User: The target is a bacterial nucleotidyltransferase domain-containing protein.

Target sequence: MLEGKEARQHVVEALRQALPDLLAVYGFGSRVHGTATPDSDWDLAILVPGKVDPARLWDLAGDLADVLGSTVDLVDLRAASTVLQYQVITTGERWWRRDSRADLYETAILSEKTALDEARAGLIGDILREGRVYGR

Starting minibinder: QIIILPLGIDEDGNILAIVPDDDGELVLVTVNEEDFLGLLEEVESDDDLKPYAEFYLKYADALEEYAKDDSLTDEQRAAARAAARNLRRIAQ

Here is the predicted structure of the unmutated complex.
């Protein structure tokens, strides 16, 4: 039975092997917040550039559950609700990322929550004028 | 063409994003999900993003200043600060 850091390392490695395009792996829920029991579910999320076939996702969750000894809820982050996306990114733990594309995706999700829509255009316009040599 | 900064992903998968134009100047575009995935795949490594580090840092600074606005909720403020942290990580 894997626990703690060993469980996280096995989850990350198994998911990286199964999903070559994987950008990030997250834990959330009770296993991350210290309220879990040995019988608690594993709440896991993945970020990929595309979408994962739901049958593939189901098979991966089953494979992880066999190793972890408890039920795995494996979420495709891009297919999840905006509420869950925000919850995973802000209250969960990112256990692994491939590169800055994960940070770019997280930034897009976070930006939707900032209520910046109209102000965003102004901020970006100012930065583009200040942050580059432009041909006026 | 690479994606420099996605600014939001709506429920239909349409993305407002910053990309370079033909002259290398950063412009705002709206792209559908399939075009977004293509632009993302053109980012082959963090090195592709490094030339834009000044942009990421300036936007991070702007988000941190925005987060001081007293009219924002605590959640909106936290989201702006978290976005700024991600941008600074990209610029490293």
């Amino acid at each position: 039975m894997l626990e703690g850091k060993e469980a996280r390392q096995h989850v990350v490695e198994a998911l990286r092997q199964a999903l070559p395009d994987l950008l990030a792996v997250y834990g959330f829920g009770s296993r991350v917040h210290g309220t879990a029991t040995p019988d608690s579910d594993w709440d896991l999320a993945i970020l990929v550039p595309g979408k994962v076939d739901p049958a593939r996702l189901w098979d991966l969750a089953g494979d992880l559950a066999d190793v972890l000894g408890s039920t795995v809820d494996l979420v495709d982050l891009r297919a999840a609700s905006t509420v869950l996306q925000y919850q995973v990114i802000t209250t969960g733990e990112r256990w692994w990322r491939r590169d800055s594309r994960a940070d770019l995706y997280e930034t897009a999700i976070l930006s939707e929550k900032t209520a910046l829509d109209e102000a965003r255009a102004g901020l970006i316009g100012d930065i583009l004028r200040e942050g580059r040599v432009y041909g006026r | 063409q690479i994606i420099i900064l996605p600014l939001g992903i709506d429920e239909d998968g349409n993305i407002l994003a910053i990309v370079p134009d033909d002259d290398g100047e950063l412009v705002l575009v709206t792209v559908n999900e399939e075009d977004f995935l293509g632009l993302l795949e053109e980012v082959e490594s963090d090195d592709d993003l490094k030339p834009y580090a000044e942009f990421y840092l300036k936007y991070a600074d702007a988000l941190e200043e925005y987060a001081k606005d007293d009219s924002l909720t605590d959640e909106q403020r936290a989201a702006a600060r978290a976005a700024a942290r991600n941008l600074r990580r990209i610029a490293q």

Reply: All structures and binding outcomes here are predicted rather than measured.

User: Binder Leu7 touches target Arg120 and Ile124, with a backbone hydrogen bond to the former, and binder Val43 touches target Arg101. Classify Leu7 to Tyr plus Val43 to Ile as affinity-enhancing, affinity-reducing or neutral.

Reply: Neutral, as predicted, so the starting design remains the incumbent. Tyr7 keeps target Ile124 but loses Arg120, while Ile43 preserves valine's contact. That hydrogen bond may be dispensable.

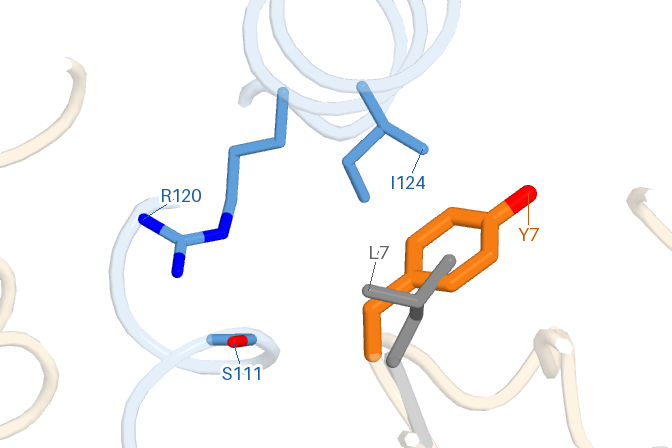
Leu7 to Tyr beside target Ser111, Arg120 and Ile124, with the old side chain gray, the new one orange and target residues blue. Each close-up shows one of several predicted models, with close polar atoms joined by dashes; the text goes by what most predictions agree on, which may be fewer bonds.

User: Binder Val27, on strand 3, has no lasting target contact. Does Val27 to Ile make the binder stickier?

Reply: No, it is modelled as about equally sticky, and the incumbent stays. Isoleucine makes no lasting contact either, so its extra carbon probably adds little.

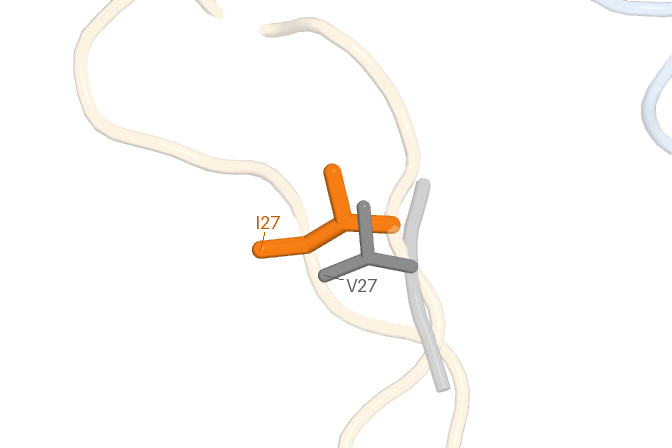
Val27 to Ile, with no target residue near enough to show.

User: Binder Phe55, on helix 3, rests against target Ile127 and Leu128. Tell me whether Phe55 to Met leaves binding better or worse.

Reply: Better, by prediction, so Met55 joins the incumbent. It touches target Ile127 and Tyr134, while binder Ile18 shifts from target Ile124 to Ile127 and Leu128. A flexible chain may fit this hydrophobic patch more easily than a rigid ring.

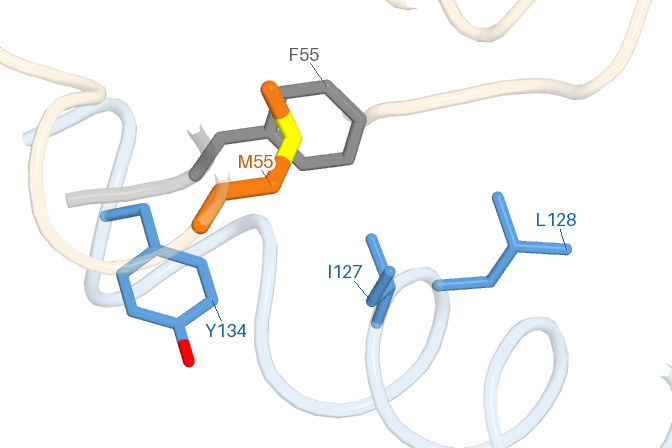
Phe55 to Met beside target Ile127, Leu128 and Tyr134.

User: Binder Gly8 grazes target Ser111 and Arg120, and binder Glu41 forms a salt bridge with target Arg101. Would Gly8 to Ala plus Glu41 to Arg bind any differently?

Reply: No, essentially no differently in the prediction, and neither swap is kept. Ala8 reaches target Leu116, while Arg41 loses the salt bridge. Gain and loss may cancel.

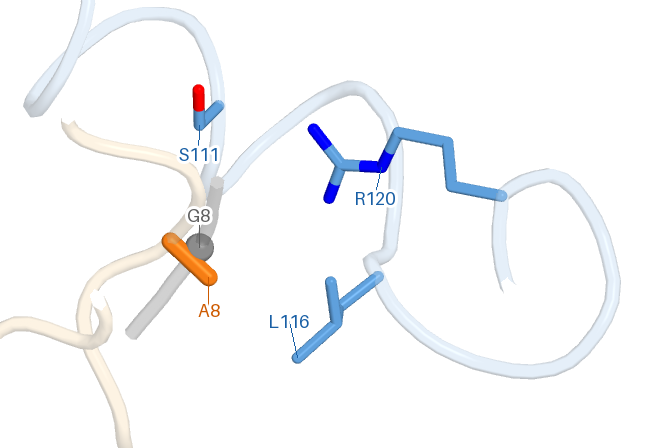
Gly8 to Ala beside target Ser111, Leu116 and Arg120.

User: Binder Leu26 touches target Gly131, and binder Ala79 touches target Lys113. How would you classify Leu26 to Pro plus Ala79 to Gly?

Reply: As predicted to enhance affinity, and both carry forward. Pro26 has no stable contact here, but Gly79 makes a backbone hydrogen bond to target Tyr86, and binder Leu49 gains target Leu104. Losing a methyl may let helix 4 settle closer, though neither swap is tested alone.

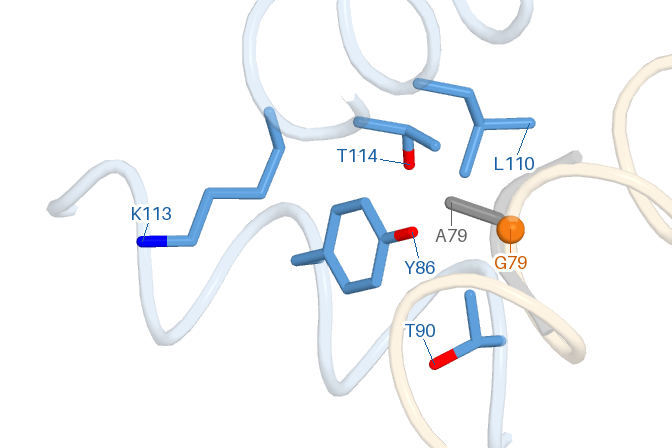
Ala79 to Gly beside target Tyr86, Leu110 and Lys113.

User: Binder strand residues Leu5 and Thr30 lack regular target contacts. Does Leu5 to Tyr plus Thr30 to Ile make it stickier?

Reply: No, it is predicted to be far less sticky. Tyr5 reaches target Thr107, Ile30 gains nothing, and binder Leu49 loses target Leu104. The contacts hardly explain so large a drop.

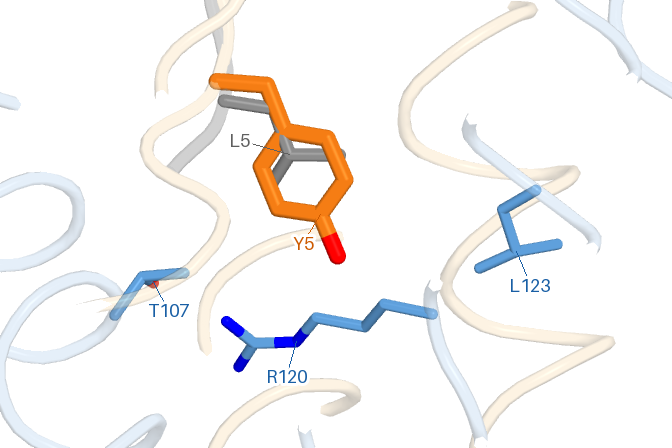
Leu5 to Tyr beside target Thr107, Arg120 and Leu123.

User: Binder Ile90, on helix 4, lies against target Ser100, Asp103 and Leu104. Is binding better or worse with Ile90 to Trp?

Reply: Far worse, as computed. The variant cannot be placed reliably on the target, perhaps because tryptophan's double ring is too bulky here.

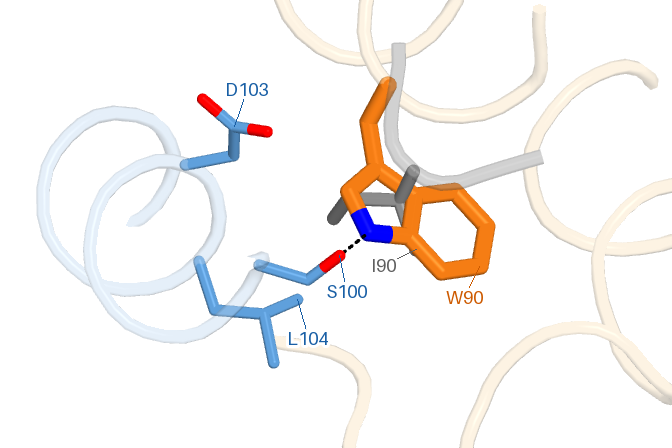
Ile90 to Trp beside target Ser100, Asp103 and Leu104.

User: Binder Ala17 and Glu25, on strands 2 and 3, have no persistent target contacts. Would Ala17 to Thr plus Glu25 to Asn bind any differently?

Reply: Yes, more strongly in the prediction, and both enter the incumbent. Neither engages the target, but binder Ile4 and Ile15 now meet target Leu104 and Ala108 respectively, and binder Gly8 gains a backbone hydrogen bond to target Ser111. The benefit looks indirect, possibly from repositioned strands.

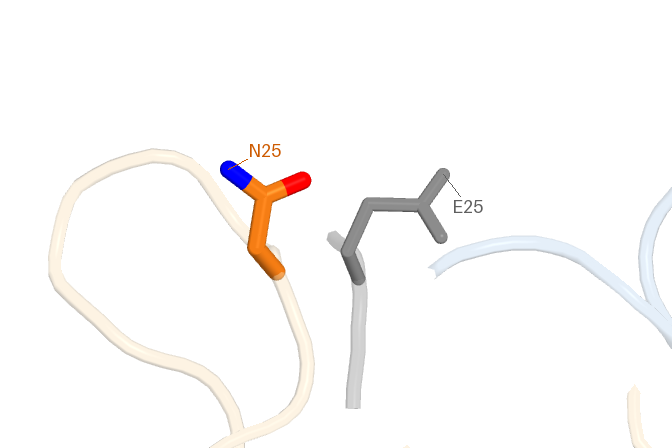
Glu25 to Asn, with the old binder overlaid on the new pose and no target residue near enough to show.

User: On strand 1, binder Leu5 skims target Ile127, and binder Ile9 touches target Glu112. Classify Leu5 to Val plus Ile9 to Val.

Reply: Affinity-reducing, as modelled. Val9 keeps its partner and Val5 has none, while binder Tyr59 loses target Ile124, and binder Ala62 and Leu63 lose target Arg120. Smaller strand residues may support helix 3 less well.

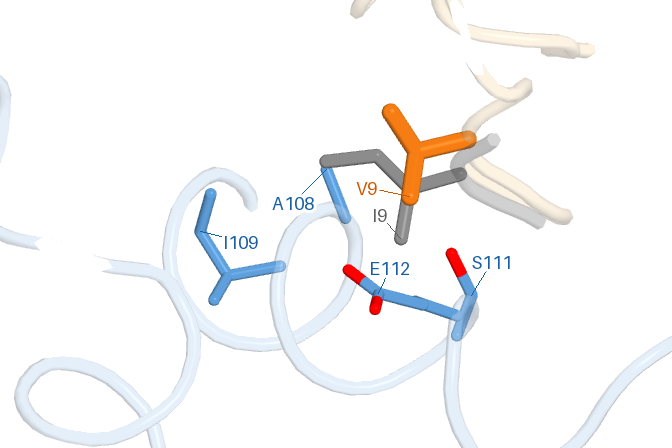
Ile9 to Val beside target Ala108, Ile109, Ser111 and Glu112.

User: Binder Tyr56, on helix 3, only brushes target Leu104. Does Tyr56 to Trp make it stickier?

Reply: No, far less sticky by prediction, with no dependable bound arrangement. So faint a contact cannot explain that, but the larger ring might disrupt the binder's own packing.

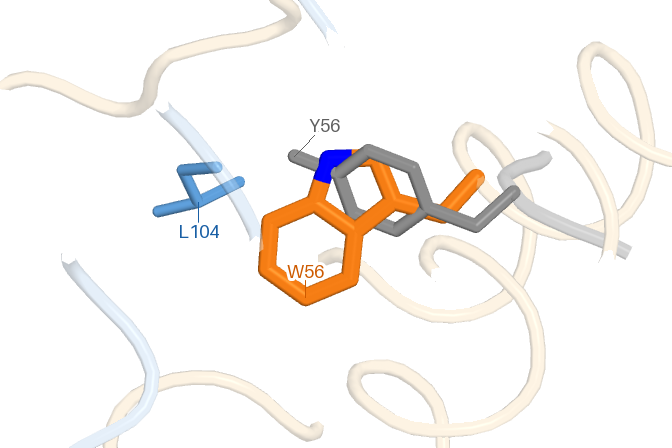
Tyr56 to Trp beside target Leu104.

User: Binder Leu49, on helix 2, sits against target Leu104. Tell me whether Leu49 to Ile binds better or worse than the incumbent.

Reply: Worse, the prediction says. Ile49 only grazes target Ser100 and Leu104, and binder Gly8 loses its hydrogen bond. Since the two residues are the same size, branching nearer the backbone probably spoils the fit.

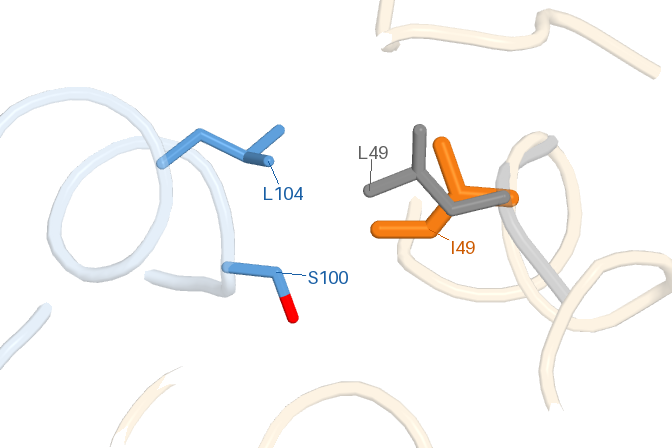
Leu49 to Ile beside target Ser100 and Leu104.

User: Binder Glu34 and Leu87 lightly touch target Arg78 and Thr107 respectively. Would Glu34 to Met plus Leu87 to Glu change binding?

Reply: Yes, it is expected to be far weaker. Both contacts stay marginal, and binder Glu33 loses its packing against target Tyr105. Removing an acid near arginine or putting charge in a hydrophobic position could each be responsible.

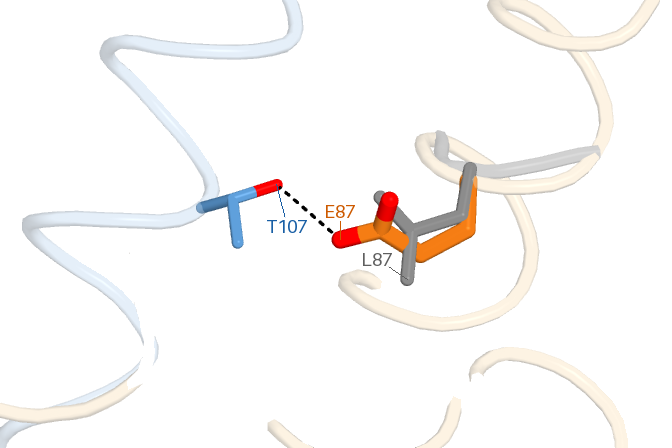
Leu87 to Glu beside target Thr107.

User: Binder Val27 now skims target Leu128, and binder Ala83 rests on target Leu110. Classify Val27 to Leu plus Ala83 to Val.

Reply: Strongly affinity-reducing, by prediction. Both keep their partners, but binder Ile4, Pro6 and Gly8 lose target Leu104, Thr107 and Ser111 respectively, despite gains elsewhere. Added bulk at either site may tilt the binder.

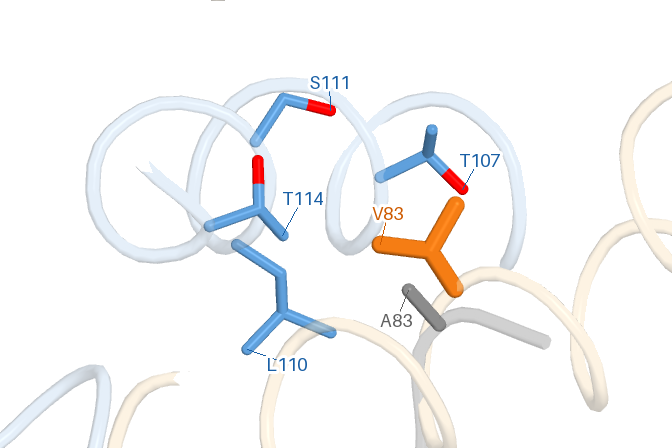
Ala83 to Val beside target Thr107, Leu110, Ser111 and Thr114.

User: Binder Lys58 touches target Leu123, and binder Asn86 hydrogen-bonds to target Glu106 and the Asp103 backbone. Does Lys58 to His plus Asn86 to Thr make it stickier?

Reply: No, it is computed to be far less sticky. His58 keeps its contact, while Thr86 touches target Asp103 but makes neither hydrogen bond. Threonine is probably too short to replace the amide, though histidine may contribute to the drop.

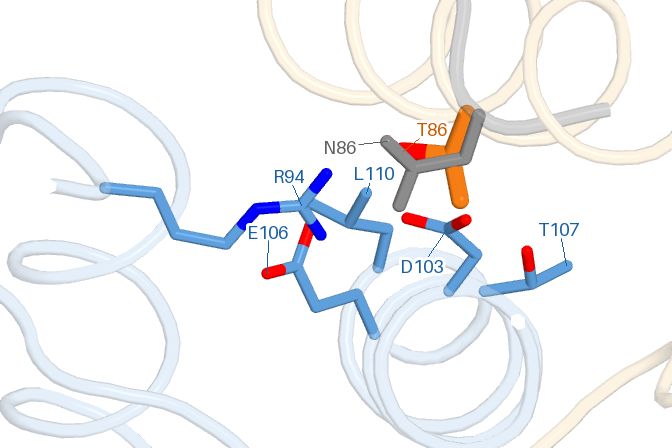
Asn86 to Thr beside target Arg94, Asp103 and Glu106.

User: Binder Leu7 touches target Ile124, and binder Tyr56 grazes target Leu104. Is binding better or worse with Leu7 to Pro plus Tyr56 to Asn?

Reply: Far worse, as modelled. Pro7 instead meets target Leu104 and Ala108 and takes over the backbone bond to target Ser111 from binder Gly8. Asn56 makes no lasting contact. Proline may distort strand 1, or losing the tyrosine ring may loosen the fold.

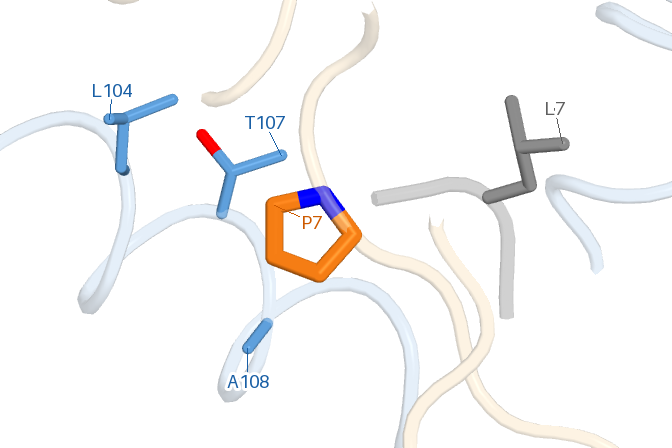
Leu7 to Pro beside target Leu104, Thr107 and Ala108, with the old binder overlaid on the new pose.

User: Binder Leu40, on helix 1, lies against target Arg101, Leu104 and Tyr105. Would Leu40 to Val bind any differently?

Reply: Yes, more weakly in the prediction. Val40 keeps target Arg101 and Tyr105 but loses Leu104, probably for lack of reach. Binder Pro6 also loses that leucine, and binder Gly8 its hydrogen bond.

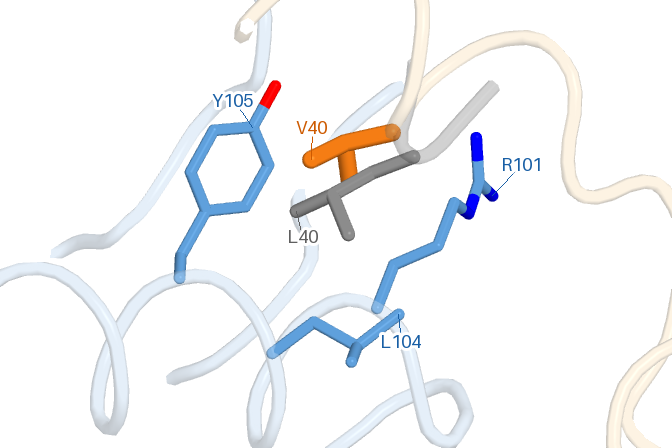
Leu40 to Val beside target Arg101, Leu104 and Tyr105.

User: Binder Tyr52, in a loop, brushes target Tyr134, and binder Met55 touches target Ile127 and Tyr134. Classify Tyr52 to Asp plus Met55 to Leu.

Reply: Strongly affinity-reducing, as predicted. No trustworthy complex emerges, so the new contacts are unknown. Either the added charge or leucine's branching might suit this hydrophobic patch poorly.

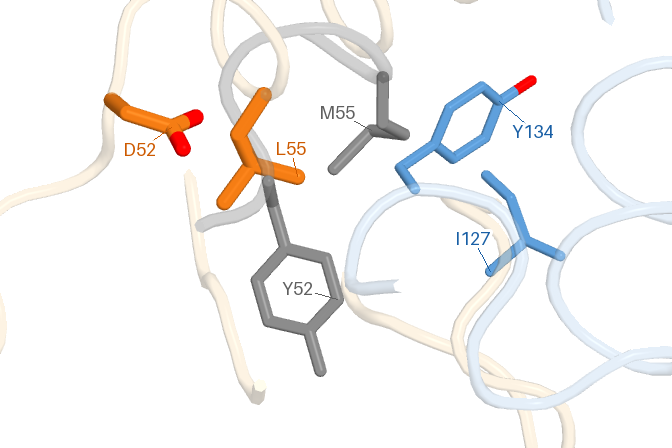
Met55 to Leu and Tyr52 to Asp beside target Ile127 and Tyr134, with the variant overlaid on the incumbent's pose.

User: Which design is best overall?

Reply: The incumbent carrying Ala17 to Thr, Glu25 to Asn, Leu26 to Pro, Phe55 to Met and Ala79 to Gly. It is predicted to bind far better than the start, with a confidently modelled interface.

Final sequence: QIIILPLGIDEDGNILTIVPDDDGNPVLVTVNEEDFLGLLEEVESDDDLKPYAEMYLKYADALEEYAKDDSLTDEQRAGARAAARNLRRIAQ

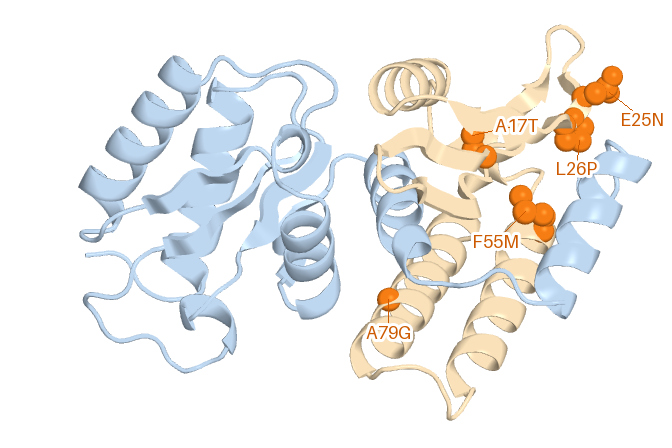
The final complex, with the target pale blue, the binder pale orange and side chains that differ from the start as orange spheres.

User: What does this target want from a binder?

Reply: The predictions favor closely fitted hydrophobic side chains around target Leu104, especially leucine at binder positions 40 and 49 and isoleucine at 90. Against target Ile127 and Tyr134, they prefer flexible methionine to phenylalanine at binder position 55. Single swaps support each of these choices, as well as keeping binder Tyr56.

Less certainly, paired swaps favor small residues at binder positions 79 and 83, and asparagine at 86 for hydrogen bonds to target Asp103 and Glu106. The backbone bond from binder Gly8 to target Ser111 also looks worth preserving, since several variants with weaker predicted binding lose it.

The predictions disfavor tryptophan at binder positions 56 and 90, valine at 40 and isoleucine at 49. On paired evidence alone, they also caution against proline at 7 and acidic side chains at 52 or 87.